# Nanobody changes against the UPF0235 protein ENP96_06665

The target is the bacterial UPF0235 protein ENP96_06665: MAPRVPQSRSETIRLAIRVQPGAAKNEVTGYHGDALKVRLRARAQEGAANDALLRFLAELFRLPRSAIEILHGHASRDKLIAIHTQDPERVLETLQRLLPESQPLRVAPAARPPKP

The starting nanobody, numbered sequentially along its chain, is: QVQLVESGGGLVQAGGSLRLSCTASGRTSNLALMAWFRQAPGKEREFLATVLWLSGRTYYMDSVKGRFTISRDKGKNTVYLQMDSLKPEDTAVYYCTAELFSGVFKPYWGQGTQVTVSS

Folding the sequences together gives this model.
């Protein structure tokens, strides 16, 4: 058996995010369907909103800006974000703390189960 | 990519206990968390508890905290729900879910297992 390489430390987390620009402050406000809803102070202009989102997420997760990228939805409020990290559970724990309800992390509050 | 199989449901008297199991198979090297939901007849699906896969850290809804315990065995790719002090209102189909780091908030679902608590 080959020696185990510690590959669980370097992961890409994909988050679906719904952006609401023009807000009074940057904040995570909970779920919007399957997406995490994020309010941003930035104007509703694509470049400003995208820059603000990536800076906010980098600060939030304590990661370099280069670790966070938009995979899809550059011109849309519905974005798919990649987070590259050697500590993926720290990202999940941060998300848990940011949920607006004082409730445990929920993975699919609106999703339907597969039919039996 | 990931298949989930629940077991351990059944009929139990109020005040009794059951332990549910759910085993994940397929492409499981990237598991981020597993969780339990339930759905009672005529009601919406309810989140119960989550376990983070790497650390084993757990989170519970207030309605079941103190009575239900989620845990996992990484070697068996299995999550458990120990349910104590069961009440008739716990009667439901119980579902396990799993999420991968590549798709957080995009869960895989099991088929469910029936739990019936008689008074």
């Amino acid at each position: 058996m080959a020696p185990r390489v510690p590959q669980s430390r370097s992961e890409t987390i994909r988050l679906a995010i719904r952006v609401q620009p023009g807000a009074a402050k940057n904040e995570v406000t909970g779920y919007h369907g399957d997406a995490l809803k994020v309010r941003l102070r930035a104007r509703a202009q694509e470049g400003a909103a995208n820059d603000a989102l990536l800076r906010f997420l980098a600060e939030l997760f304590r990661l370099p800006r280069s670790a966070i990228e938009i995979l899809h939805g550059h011109a849309s409020r519905d974005k798919l974000i990649a987070i590259h990290t050697q500590d993926p559970e720290r990202v999940l724990e941060t998300l848990q703390r940011l949920l607006p309800e004082s409730q445990p992390l929920r993975v699919a509050p609106a999703a339907r189960p597969p039919k039996p | 990519q990931v298949q989930l199989v629940e077991s351990g449901g059944g009929l139990v008297q109020a005040g009794g206990s059951l332990r549910l199991s759910c085993t994940a198979s397929g492409r499981t090297s990237n598991l981020a968390l597993m969780a339990w939901f339930r759905q009672a007849p005529g009601k919406e699906r309810e989140f119960l508890a989550t376990v983070l896969w790497l650390s084993g850290r757990t989170y519970y809804m207030d309605s079941v905290k103190g009575r239900f315990t989620i845990s996992r065995d990484k070697g068996k790719n299995t999550v458990y729900l120990q349910m104590d002090s069961l009440k008739p209102e716990d009667t439901a189909v119980y579902y396990c879910t799993a999420e991968l780091f590549s798709g957080v908030f995009k869960p895989y679902w099991g088929q469910g297992t029936q739990v019936t608590v008689s008074s």

All structures and binding outcomes here are computed predictions, not measurements.

## CDR2 and CDR3 at the target's helix

Would you estimate that S55D with G103A improves, impairs or maintains binding? It likely impairs it. The binder's Ser55, in CDR2, hydrogen bonds to the target's Glu89 through both backbone and side chain, while Gly103, in CDR3, only grazes the target's Arg14. The mutant has no reliable placement. Aspartate beside a glutamate may be repelled, though either change could be responsible. The starting design remains the running best, which only a better mutant replaces.

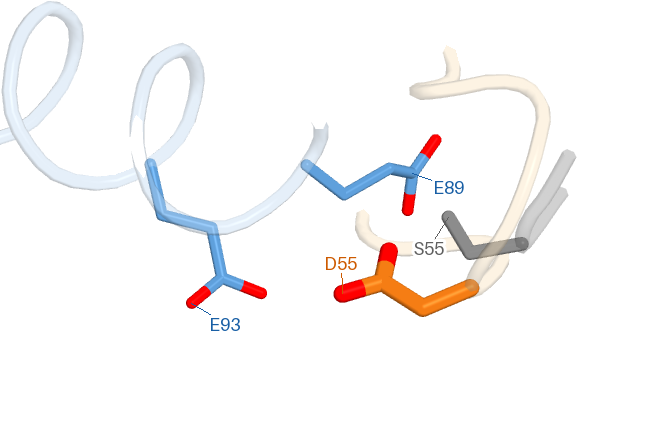
S55D is shown near the target's Glu89 and Glu93, with the old side chain gray, the new one orange and target residues blue. Throughout, dashed lines are the polar contacts of just the one model drawn; the text goes by what most predictions agree on, which may be fewer bonds.

True or false: F101I strengthens binding? False; predicted binding gets weaker. Phe101, in CDR3, rests against the target's Glu11 on a strand and Pro88 and Leu92 on a helix. With isoleucine, the binder's position becomes uncertain. A shorter, branched side chain probably cannot span these surfaces as a flat ring does.

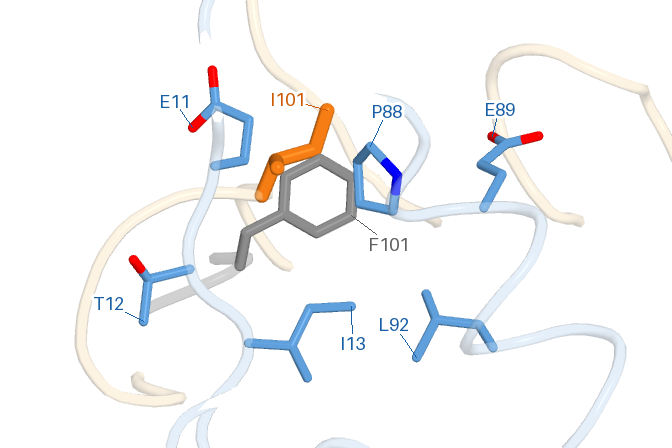
F101I is shown with the target's Glu11, Ile13, Pro88 and Leu92.

After S55I and Y59E, how well does this binder bind? Probably less well than before, and no convincing complex emerges. Isoleucine lacks the hydroxyl that Ser55 offers the target's Glu89. Glutamate removes the CDR2 ring that lies against the target's Gln96, and brings negative charge toward an acidic helix.

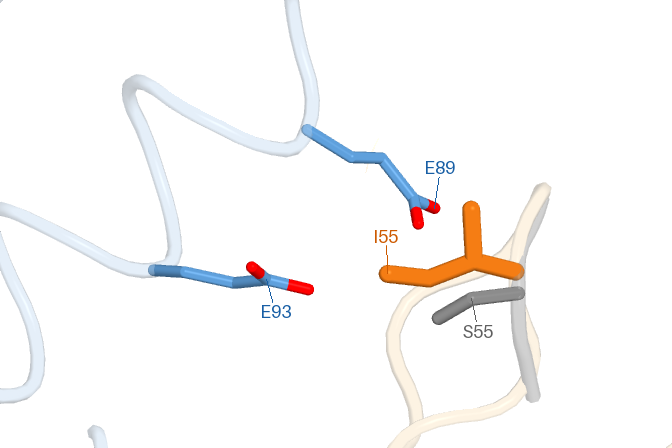
S55I is laid onto the earlier design's pose, near the target's Glu89 and Glu93.

Is this binder improved by S55I alone? It appears not; predicted binding worsens. The binder again fails to settle on the target, so this change is harmful even without Y59E. A bulky hydrocarbon seems a poor substitute for a small hydrogen bond donor beside the target's Glu89.

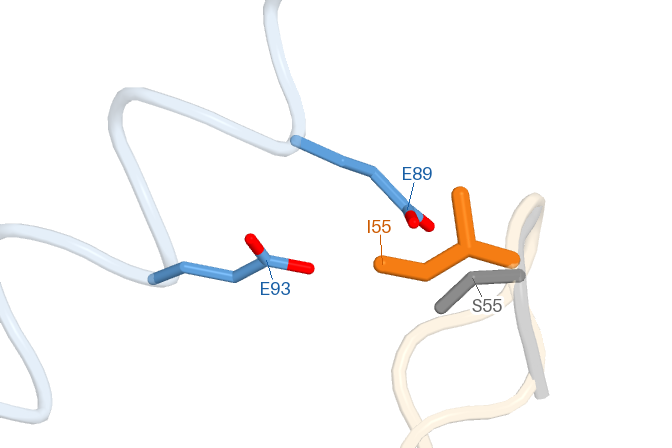
S55I, on its own, is overlaid on the earlier pose beside the target's Glu89 and Glu93.

## The CDR loops along the target's strands and tail

Should A32M with V104E improve, impair or maintain binding? It likely impairs it. Ala32, in CDR1, just brushes the target's Glu89 and Leu92, and Val104, in CDR3, has no lasting contact. The mutant's binding arrangement is unresolved. Methionine might crowd the helix, but such sparse contacts do not explain the result.

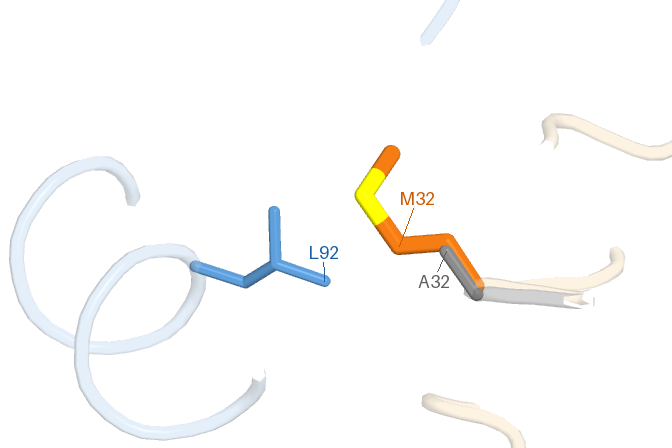
A32M is laid onto the earlier pose, next to the target's Leu92.

True or false: Y59S with T97V strengthens binding? False; it is predicted to weaken, with no dependable fit. Serine is probably too short to replace Tyr59 against the target's Gln96. Thr97, at the base of CDR3, makes no consistent target contact, but its change may still contribute.

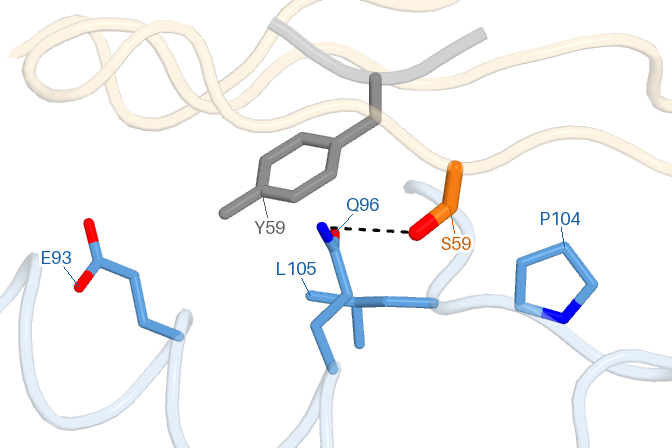
Y59S is shown with the target's Glu93, Gln96, Pro104 and Leu105.

After T97W and V104D, how well does this binder bind? Probably less well than the running best. Neither original CDR3 residue holds steadily onto the target, so lost contacts do not explain why the mutant cannot be placed reliably. Added bulk or charge might disturb the loop itself.

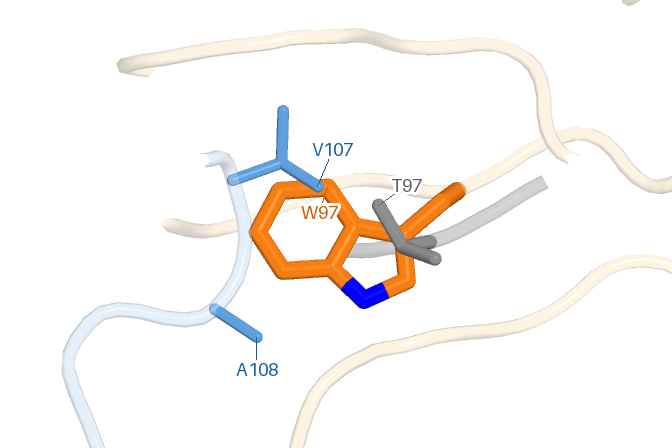
T97W is shown near the target's Val107 and Ala108.

Is this binder improved by L33D with F105D? It appears not; modelled binding worsens, and the complex is uncertain. Leu33, in CDR1, lightly meets Leu105 and Val107 in the target's C-terminal tail. Phe105, in CDR3, lies against the target's Leu15 and Val107. Both changes put charge against hydrocarbon, which plausibly costs the aspartates water without offering them a partner.

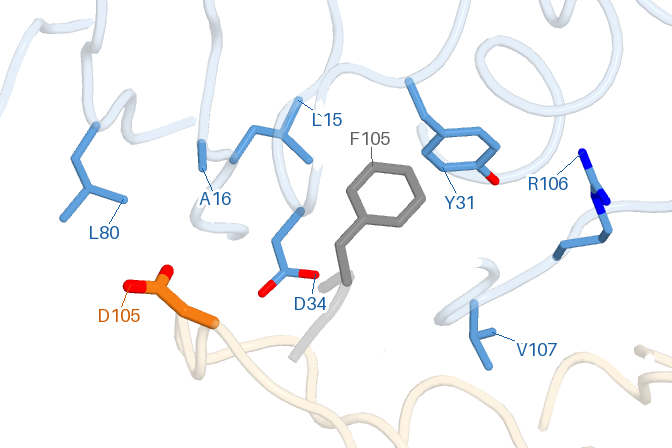
F105D is overlaid on the earlier pose, among target residues including Leu15, Tyr31 and Val107.

Would you expect F101Y with F105L to improve, impair or maintain binding? It likely improves it. Tyr101 keeps the old ring's contacts with the target's Glu11, Pro88 and Leu92, and adds Ile13. The binder's Leu105 gives up phenylalanine's packing against the target's Leu15 and Val107, and only skims Ala108 and Pro109. The wider reach of tyrosine is a plausible cause, but neither change is tested alone. Both enter the running best.

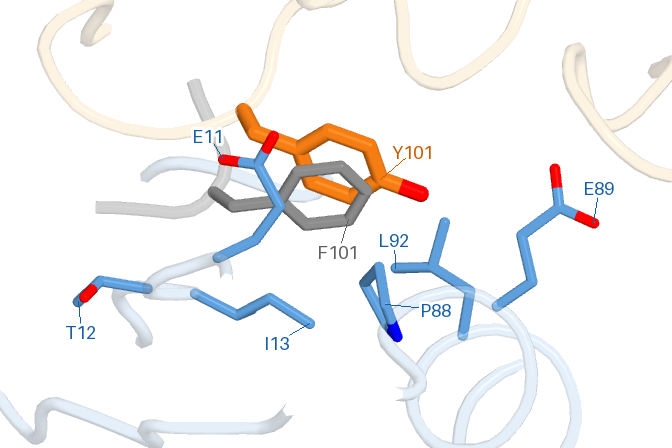
F101Y is shown with the target's Glu11, Ile13, Pro88 and Leu92.

## The binder's positions 52 and 101 beside the helix

True or false: L52I with R57I strengthens binding? False; predicted binding gets much weaker. In the running best, Leu52 sits against the target's Glu89 and Glu93, while Arg57, also in CDR2, presses on Glu93 and forms a salt bridge with it. The mutant finds no clear position. Isoleucine cannot make that salt bridge, and its earlier branching may also fit poorly at position 52.

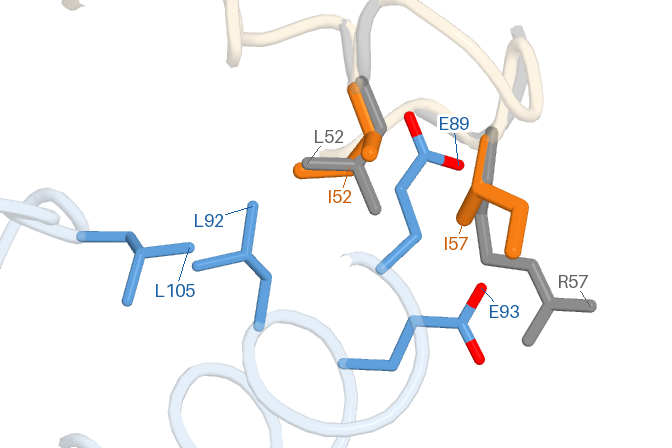
L52I and R57I are laid onto the earlier pose, by the target's Glu89, Leu92 and Glu93.

After Y101N and K106Y, how well does this binder bind? Probably far less well than before, with no trustworthy orientation. Small, polar asparagine is unlikely to cover the target's Ile13, Pro88 and Leu92 as Tyr101 does. Lys106, in CDR3, has no persistent contact at this stage, so its share is unknown.

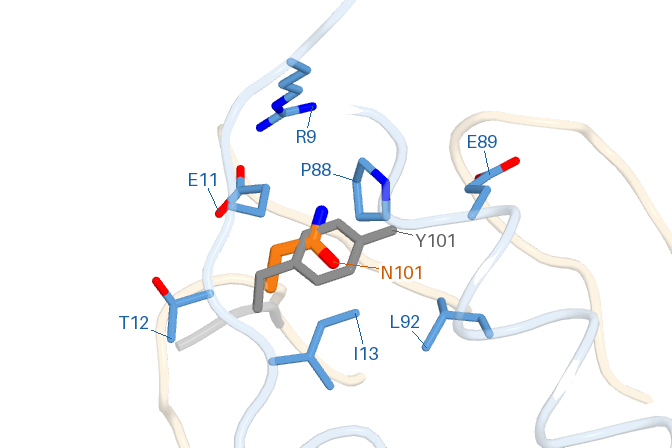
Y101N is overlaid on the earlier pose, near the target's Glu11, Ile13, Pro88 and Leu92.

Is this binder improved by L52F? It appears not; computed binding worsens. Leucine's fit against the target's Glu89 and Glu93 gives way to an ill-defined complex. Both side chains are hydrophobic, which suggests that shape matters here and a rigid ring is hard to accommodate.

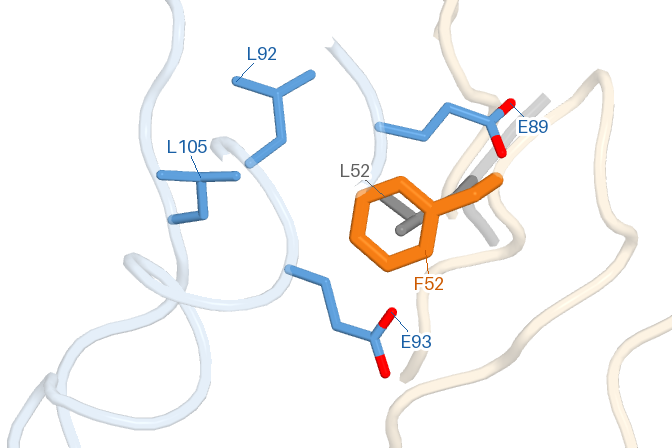
L52F is shown with the target's Glu89, Leu92, Glu93 and Leu105.

Do L100Y and Y101H together improve, impair or maintain binding? They likely impair it greatly, leaving the binder's placement in doubt. Histidine keeps a ring at position 101, but a smaller, more polar one that may suit the target's Ile13, Pro88 and Leu92 poorly. The neighboring Leu100 has no regular target contact, though replacing it could reshape CDR3.

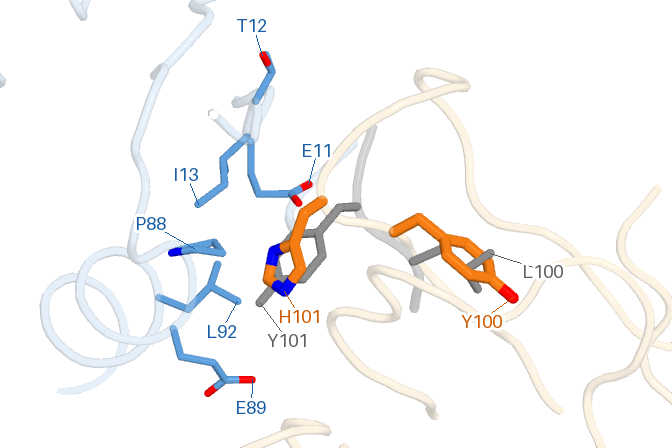
Y101H and L100Y are shown with the target's Glu11, Ile13, Pro88 and Leu92.

## The target's acidic residues and strand surface

True or false: N30K with E99Q strengthens binding? True, predicted binding improves. Asn30, in CDR1, hardly reaches the target's Arg9 and Glu11, whereas Lys30 forms a salt bridge with Glu11. In CDR3, Glu99 lies against the target's Arg106 and hydrogen bonds to the backbone of Val107; Gln99 merely brushes the target's Leu105. The new charge pair may outweigh those losses, but the two effects cannot be separated. Both changes join the running best.

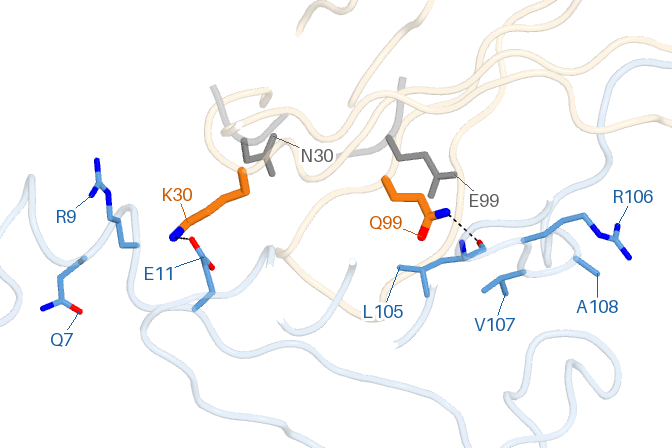
E99Q and N30K are shown with the target's Arg9, Glu11, Leu105, Arg106 and Val107.

After L52P and Y59L, how well does this binder bind? Probably much less well, and no credible docking emerges. Leu52 now touches the target's Glu89, Leu92 and Glu93, and Tyr59 still meets Gln96. Proline offers less side chain and restricts the backbone, which could distort CDR2, while leucine lacks tyrosine's ring and hydroxyl.

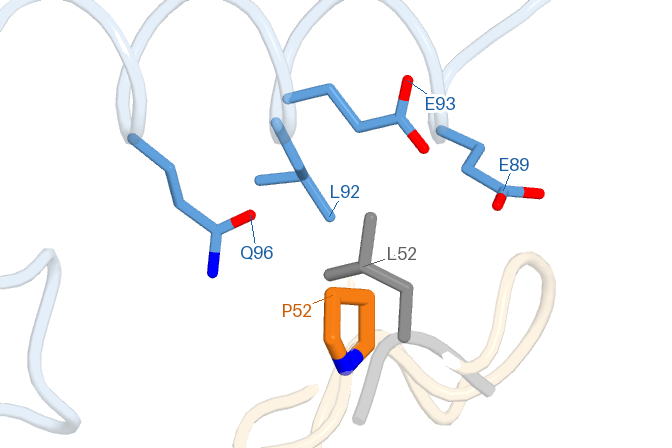
L52P is shown with the target's Glu89, Leu92, Glu93 and Gln96.

Is this binder improved by S55T? It appears not; predicted binding worsens. Threonine keeps serine's backbone and side-chain hydrogen bonds to the target's Glu89 and also packs against it, so the contacts do not explain the decline. Since aspartate and isoleucine are also larger than serine, space here may be tight.

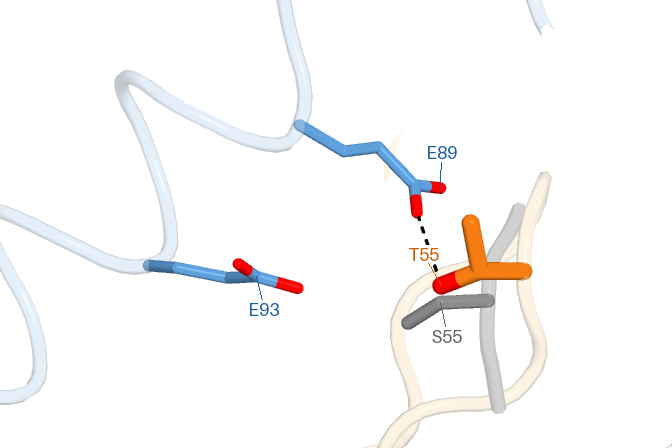
S55T is shown beside the target's Glu89 and Glu93.

Would you estimate that G103F improves, impairs or maintains binding? It likely improves it greatly. Gly103 scarcely meets the target's Arg14, but Phe103 settles against Ala16 and Leu80 on the target's strands, probably covering hydrophobic surface that glycine leaves bare.

The binder also shifts. Its Ala32 now packs against the target's Leu92, its framework Arg45 lies against Arg112, and its Tyr59 hydrogen bonds to Glu93. Meanwhile, the binder's Leu52, Arg57 and Met61 lose their packing against the target's Leu92, Glu93 and Ser102, respectively, although the Arg57 salt bridge remains. The gain may reflect this rearrangement as well as the ring. This mutant becomes the running best.

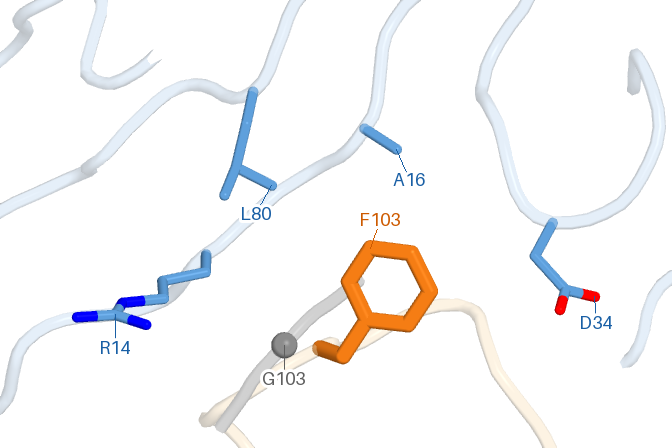
G103F is shown with the old binder laid onto the new pose, near the target's Arg14, Ala16, Asp34 and Leu80.

## The whole interface

The best design overall carries N30K, E99Q, F101Y, G103F and F105L. It is predicted to bind far better than the start, with a confidently modelled interface.

Its sequence is: QVQLVESGGGLVQAGGSLRLSCTASGRTSKLALMAWFRQAPGKEREFLATVLWLSGRTYYMDSVKGRFTISRDKGKNTVYLQMDSLKPEDTAVYYCTAQLYSFVLKPYWGQGTQVTVSS

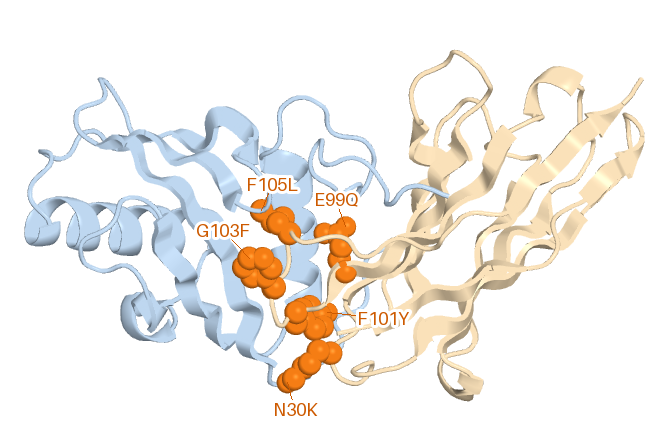
The final complex is shown with the target pale blue, the binder pale orange and the side chains that differ from the start as orange spheres.

Along the target's strands, the predictions favor a hydrophobic CDR3. Position 101 suits a large aromatic ring reaching the target's Ile13, Pro88 and Leu92, and phenylalanine at 103, against Ala16 and Leu80, is the only change that helps on its own. In the final pose, the binder's Tyr101 and Val104 form backbone hydrogen bonds with the target's Arg14. The binder's Leu105 nestles among the target's Leu15, Tyr31, Ala35, Leu36 and Val107.

At the target's acidic residues, the predictions favor complementary partners: a small serine at binder position 55 for Glu89, arginine at 57 and tyrosine at 59 for Glu93, and lysine at 30 for Glu11. Leucine at 52 fits alongside the helix. The framework's Phe37, Arg45, Phe47 and Trp109 contact the target's tail, though no mutant tests them.

The predictions argue against enlarging Ser55, reshaping Leu52 or shrinking the ring at 101. More tentatively, because the evidence comes from paired changes, they also disfavor removing Arg57 or Tyr59 and placing acidic side chains at binder positions 33, 104 and 105, which face hydrophobic parts of the target.